# A nanobody against a Clostridium helix-turn-helix protein

The target was a helix-turn-helix protein from Clostridium: MKSEPIKLRRLRAGFIDREEVANLLGISDLYLGKLERGDKKTSPKLIVRMAKLYRCTTDEIFKDFNITG

The starting nanobody, numbered sequentially rather than by an antibody scheme: QVQLVESGGGSVQAGGSLRLSCAASGSTSSLNRYGWFRQAPGKEREGVAALRSGNGKAYYANSVKGRFTVSLDNAKNTVYLQMNSLKPEDTALYYCAAYRILIDSDGNVTVLDYWGQGTQVTVSA

Predicted starting complex, target first:
């Protein structure tokens, strides 16, 4: 299985269905899928929303998206 | 302000069934999502099933689809996990979780989650 750290973080937070999370984040399910696979870049606002939804830090979400300083 | 108490765990032979219960008490009116998690020895805790209370839609991990069913009795504020066709790999400590997920008009997300103490399920070959 290919490493998808954002997908893994969603699953660990208990959000088994991607479409549920996409709805909560206010984005399409397809777009979230692209973000999880690494096919699209995320935005700072979405990183903050993900951190709150998944109950983690924004630094952890940044790392999941392979965003480094 | 929310307390969750799981019950229904125990030992069963492979192929058997168990029904877990999770009774919620306290300030339960704003809870809008429930989940079941499990953690086997030496493994990370994983989500097993989830239920959105508003539309009754249920979600399942692939490893349990067709065997487990999550349901909610709104009158009793009790979430159930019916586990059929149990396998030794289902052996774990099972946790109930309840959520208050708020999204404001600006899209800001607030999550409060509440957890039970867990109930042991042991499935012998």
């Amino acid at each position: 299985m290919k490493s998808e750290p954002i997908k893994l973080r969603r699953l660990r937070a208990g959000f088994i269905d991607r479409e549920e999370v996409a709805n909560l984040l206010g984005i399409s399910d397809l777009y979230l899928g692209k973000l999880e696979r690494g096919d699209k870049k995320t935005s700072p606002k979405l990183i903050v929303r993900m951190a709150k939804l998944y109950r983690c830090t924004t630094d952890e979400i940044f790392k999941d998206f392979n965003i480094t300083g | 302000q929310v307390q969750l108490v799981e019950s229904g765990g125990g030992s069963v032979q492979a192929g058997g069934s168990l029904r877990l219960s999770c009774a919620a008490s306290g300030s339960t009116s704003s809870l809008n999502r429930y989940g079941w998690f499990r953690q086997a020895p030496g493994k990370e805790r994983e989500g097993v099933a989830a239920l959105r209370s508003g539309n009754g839609k249920a979600y399942y991990a692939n490893s349990v689809k067709g065997r487990f069913t999550v349901s909610l009795d709104n009158a009793k504020n009790t979430v159930y996990l019916q586990m059929n066709s149990l396998k030794p790999e289902d052996t774990a400590l099972y946790y109930c979780a309840a959520y208050r997920i708020l999204i404001d008009s600006d899209g800001n997300v607030t999550v409060l989650d509440y957890w039970g103490q867990g109930t042991q399920v042991t499935v012998s070959a």

All structures, and all judgments of whether a change helped, hurt or preserved binding, were computed rather than measured.

## CDR3 and CDR1

The first variant put threonine in place of Val111, a CDR3 residue that rested against the target's Leu53 and Arg55. There was reason to expect much weaker binding, and the starting design remained the parent. No reliable pose emerged. Threonine is nearly valine's shape, so the likely trouble was a hydroxyl where a methyl had met leucine.

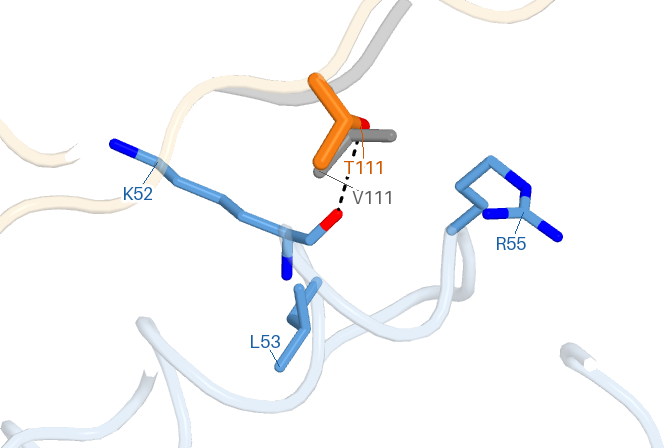
Threonine in place of Val111 near the target's Lys52, Leu53 and Arg55, with the old side chain gray, the new one orange and target residues blue. The close-ups each come from a single predicted structure, whose polar contacts are dashed; some don't hold up in repeat predictions, and the text doesn't count them.

Next came leucine in place of CDR1's Arg33, with proline in place of CDR3's Gly107. The arginine had hydrogen-bonded to the target's Gly14 backbone, touched Phe15 and formed a salt bridge with Glu20, while the glycine's backbone had bonded to Arg49. The result was predicted to be a far looser binder than the parent and could not be placed with confidence. Leucine lacks the charge and proline constrains the backbone, so either could have been responsible.

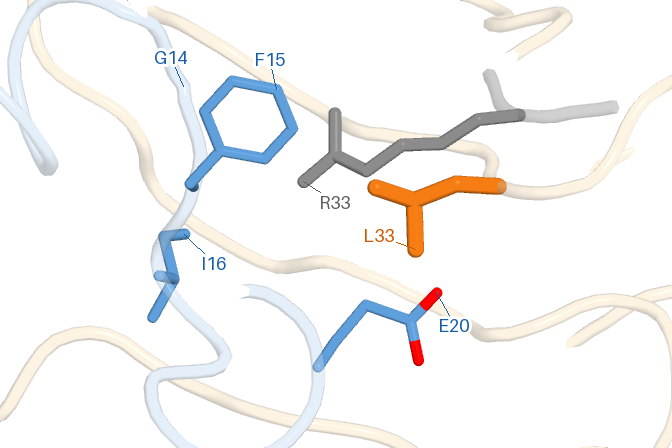
Leucine in place of Arg33, with the target's Gly14, Phe15 and Glu20.

Glutamine went in place of Val109, which lay against the target's Arg49, Lys52 and Leu53. In the model, this made the nanobody bind much worse, with no dependable pose. An amide probably suited neither the leucine nor the hydrocarbon stems of the two basic residues.

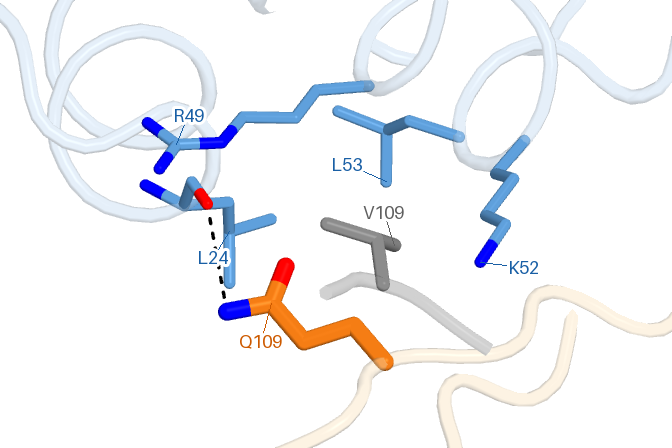
Glutamine in place of Val109, with the target's Leu24, Arg49, Lys52 and Leu53.

## CDR2 and the flanks of CDR3

In CDR2, threonine was tried in place of Arg52, which leaned on the target's Glu20. Predicted binding was roughly preserved, and the parent stayed. Threonine still touched Glu20, and the binder's Lys57 gained a salt bridge to the target's Glu19, perhaps compensating for the missing arginine.

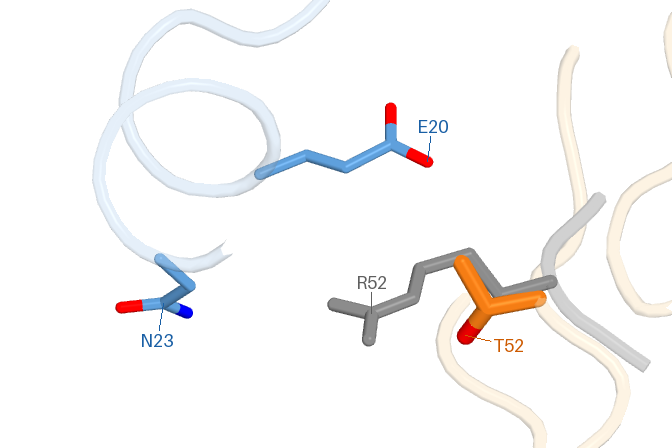
Threonine in place of Arg52, with the target's Glu20 and Asn23.

Leucine in place of Tyr99 came together with tryptophan in place of Asp113. These CDR3 residues had supplied, respectively, a hydrogen bond to the target's Ala13 backbone and a salt bridge to Arg55. The variant was computed to be a much weaker binder than the parent and had no convincing pose. Neither new side chain could reproduce the old bond, though their effects could not be separated.

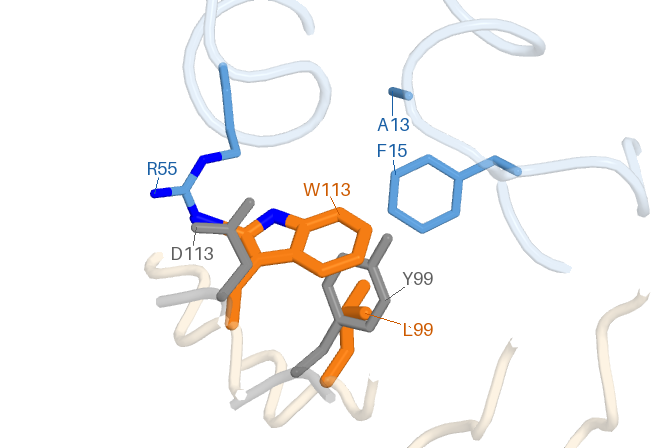
Leucine in place of Tyr99 and tryptophan in place of Asp113, with the target's Ala13, Phe15 and Arg55.

Another variant combined isoleucine in place of CDR2's Lys57, which had no steady target contact in the parent, with proline in place of Asp113, the partner of the target's Arg55. The pair severely impaired modelled binding and left the pose uncertain. Losing the salt bridge was a plausible cause, but Asp113 was never changed alone.

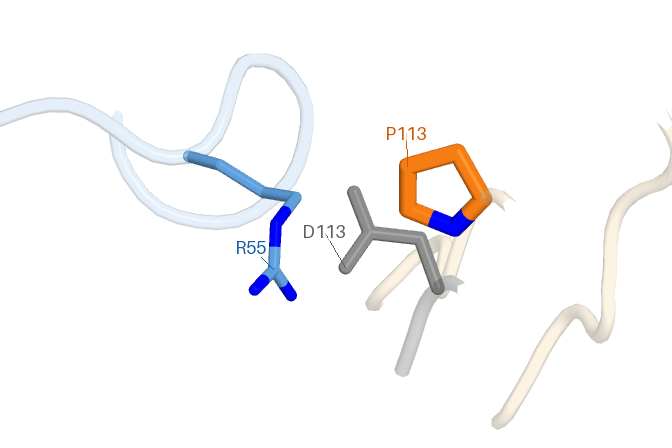
Proline in place of Asp113, with the target's Arg55.

Valine in place of Tyr99 and asparagine in place of Val109 altered the residues facing the target's Ala13 backbone and its Arg49, Lys52 and Leu53 patch. Far weaker binding was expected, again without a trustworthy pose. The amide at 109 recalled the glutamine variant, although the loss of tyrosine's hydroxyl may also have mattered.

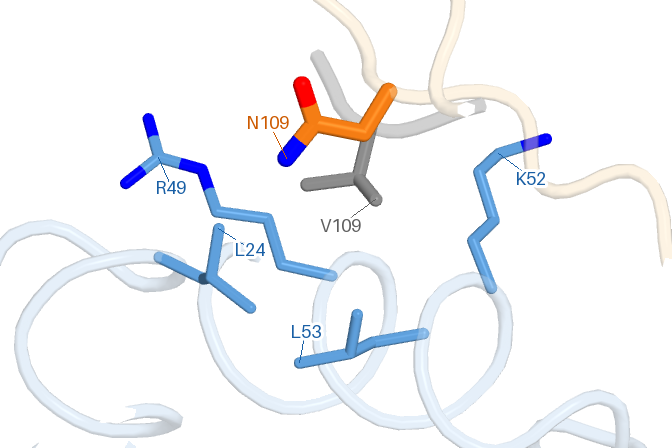
Asparagine in place of Val109, laid onto the earlier design's pose, with the target's Leu24, Arg49, Lys52 and Leu53.

## Position 109 and the face around the target's Glu20

Threonine in place of CDR2's Ser53, which made no steady target contact, accompanied isoleucine in place of Val109 on that same patch. The resulting nanobody was predicted to bind far more tightly and became the parent. Ile109 kept the target's Arg49, Lys52 and Leu53 as partners, while the binder's Thr53 still had none. An extra carbon at 109 may have filled the patch better, but an indirect effect of the threonine could not be excluded.

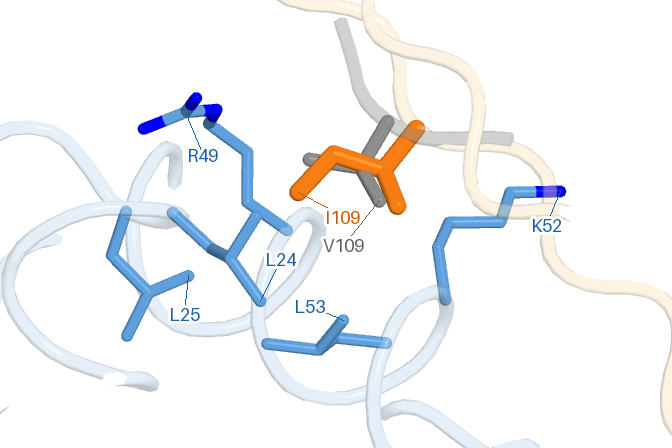
Isoleucine in place of Val109, with the target's Leu24, Leu25, Arg49, Lys52 and Leu53.

Phenylalanine was then put in place of Tyr59, a CDR2 residue lying across the target's Ile16, Asp17 and Glu20. By prediction it bound about the same, so tyrosine stayed. The ring kept Asp17 and Glu20 but lost Ile16, suggesting that the hydroxyl contributed little in this parent.

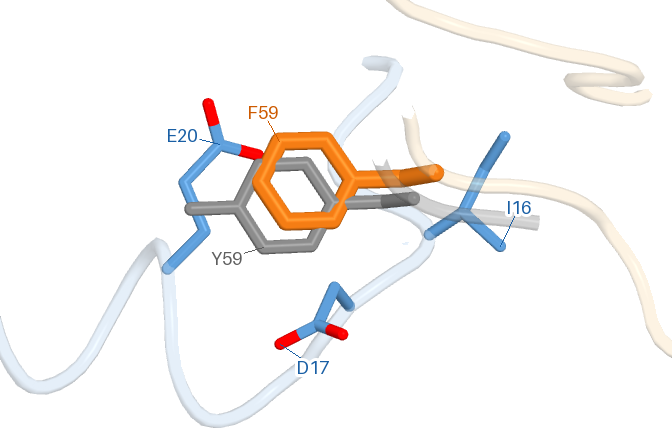
Phenylalanine in place of Tyr59, with the target's Ile16, Asp17 and Glu20.

Tyrosine went in place of Arg52, which in this parent both touched the target's Glu20 and formed a salt bridge with it. The change tightened predicted binding and was carried forward. Tyr52 lay against Glu20, hydrogen-bonded to it and also reached the target's Leu24. The binder's Tyr59 gained contact with Glu19 and a hydrogen bond to Asn23, while its Arg33 lay less closely against Glu20 but kept the salt bridge. Tyrosine probably helped by serving a carboxylate and a leucine at once.

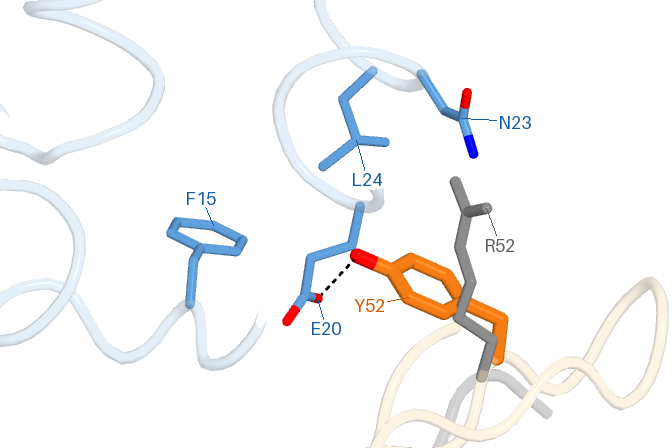
Tyrosine in place of Arg52, with the target's Phe15, Glu20, Asn23 and Leu24.

## CDR1 and the CDR2 turn

Lysine in place of Arg33 kept a positive charge on the residue that engaged the target's Gly14 backbone, Phe15 and Glu20. This variant was modelled as a weaker binder than the parent and was dropped. Both polar bonds survived, but the Phe15 contact went, as did those of the binder's Ile101 with Phe15 and Tyr52 with Leu24. Arginine's flat guanidinium apparently supported the surrounding packing in a way that charge alone did not.

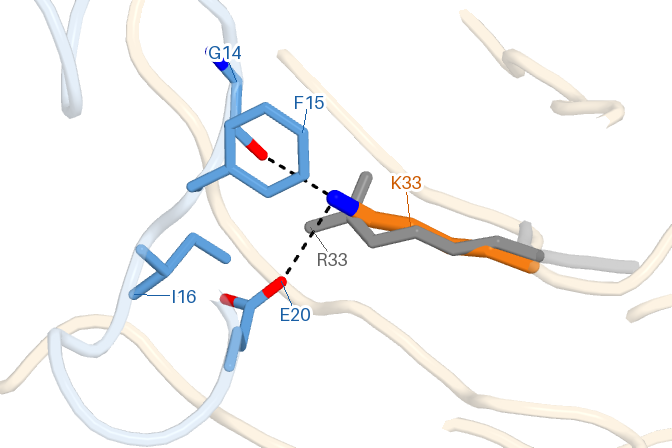
Lysine in place of Arg33, with the target's Gly14, Phe15 and Glu20.

Aspartate was introduced in place of Asn55, a CDR2 residue without a steady target partner. It barely altered computed binding and was not kept. The aspartate found no partner either, so its charge presumably sat too far away to matter.

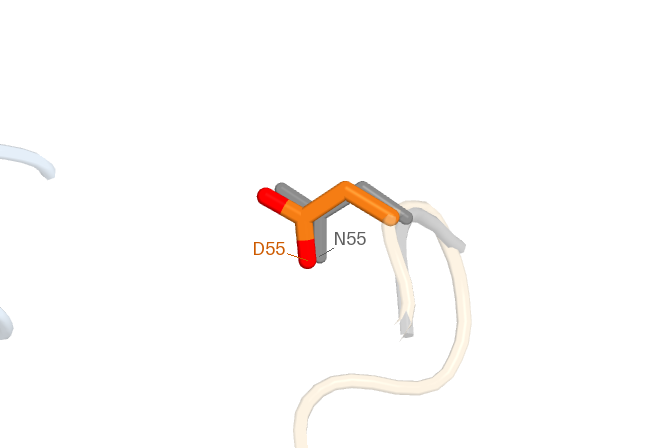
Aspartate in place of Asn55, with no target residue close enough to be drawn.

## Around the target's Leu24 and Arg55

Glycine in place of Val111 removed the side chain that met the target's Leu53 and Arg55. Binding was expected to be much weaker than the parent's. Gly111 made only a backbone hydrogen bond to Arg55. The binder's Phe37 gained contact with Ala13 and its Asp106 a backbone bond to Arg49, but Tyr52 lost Leu24, and Tyr59 lost Glu19 and Asn23. Together with the threonine result, this suggested that position 111 needed nonpolar bulk to seat the nanobody.

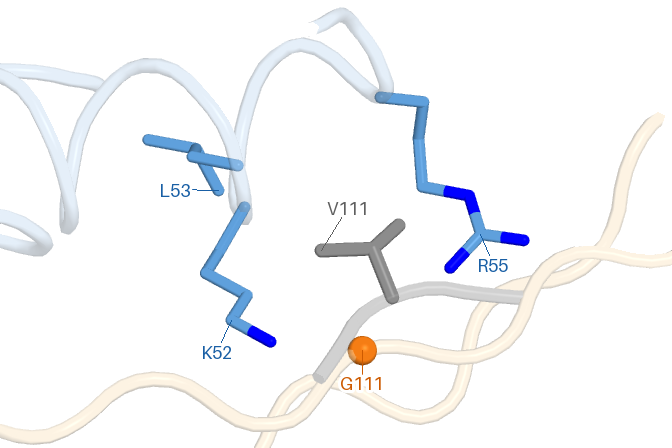
Glycine in place of Val111, with the target's Lys52, Leu53 and Arg55.

Isoleucine in place of Tyr52 was paired with valine in place of CDR3's Ile103. Both old residues had touched the target's Leu24, and the tyrosine had also bonded to Glu20. The prediction was a far looser binder. Ile52 touched Glu20 without a hydrogen bond, and Val103 only grazed Leu24 and Arg49. The binder's Arg33 settled against Glu20 again, while Tyr59 lost Glu19 and Asn23. Loosening two contacts with Leu24 at once may have been costly.

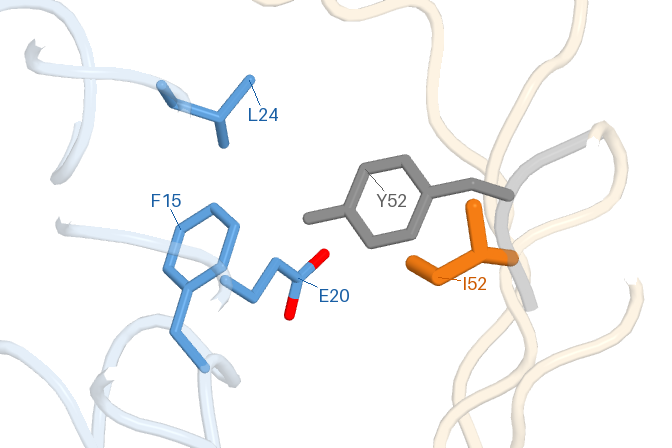
Isoleucine in place of Tyr52, with the target's Phe15, Glu20 and Leu24.

Threonine in place of Ile103 changed only the CDR3 member of that pair beside the target's Leu24. The nanobody was predicted to bind much as before, and the parent stood. Like valine, threonine merely brushed Leu24 and Arg49. This tolerance suggested that the preceding loss owed more to position 52, or to the combination.

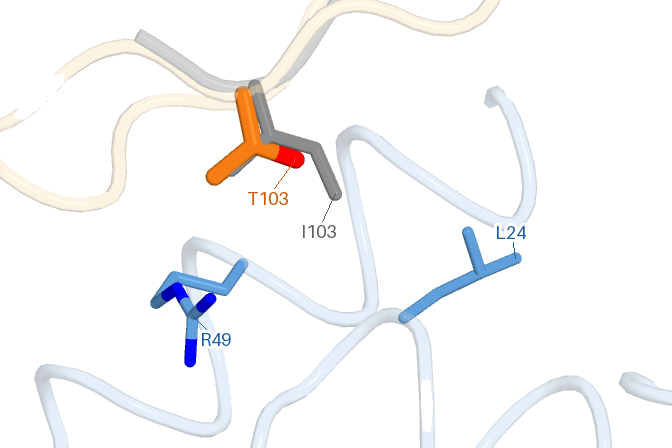
Threonine in place of Ile103, with the target's Leu24 and Arg49.

Aspartate in place of Asn55 returned alongside tyrosine in place of CDR3's Leu112, where neither old residue had a steady target contact. Modelled binding was essentially preserved, and neither change was adopted. Asp55 remained unpartnered and Tyr112 only skimmed the target's Arg55, as might be expected at the margins of the interface.

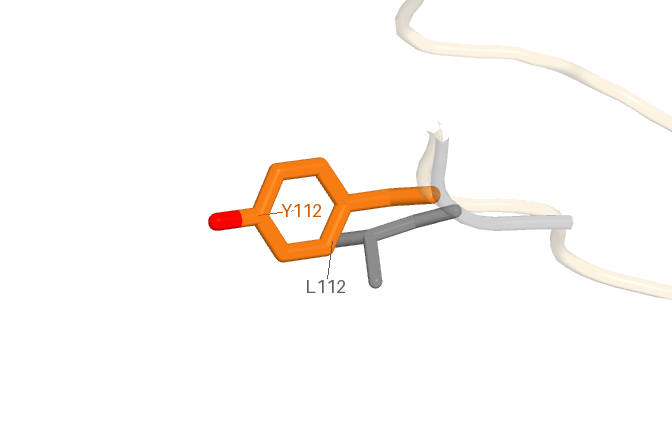
Tyrosine in place of Leu112, with no target residue close enough to be drawn.

## The whole interface

The best design carried Tyr52, Thr53 and Ile109, had a confidently modelled interface, and was predicted to bind far better than the start: QVQLVESGGGSVQAGGSLRLSCAASGSTSSLNRYGWFRQAPGKEREGVAALYTGNGKAYYANSVKGRFTVSLDNAKNTVYLQMNSLKPEDTALYYCAAYRILIDSDGNITVLDYWGQGTQVTVSA

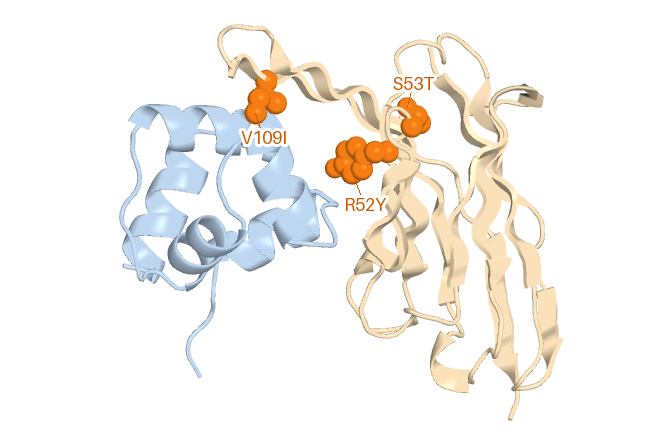
The final complex, with the target pale blue, the binder pale orange and side chains that differ from the start as orange spheres.

The predictions favored branched, nonpolar side chains against the target's Leu53 and its basic neighbors: isoleucine at binder position 109 and valine at 111. Around the target's Phe15, Glu20 and Leu24, they favored arginine at 33 and tyrosine at 52, each combining a polar bond with a flat packing surface. An aromatic ring at 59, Ile101 and the Gly107 backbone added contacts, and salt bridges joined the binder's Glu44 and Asp113 to the target's Arg12 and Arg55, respectively. Binder positions 55, 103 and 112 tolerated some change.

The predictions argued against polar side chains at binder positions 109 and 111, glycine at 111, and even lysine at 33. Tyr99, Gly107 and Asp113 also seemed safest left alone, although they were only ever changed in combinations.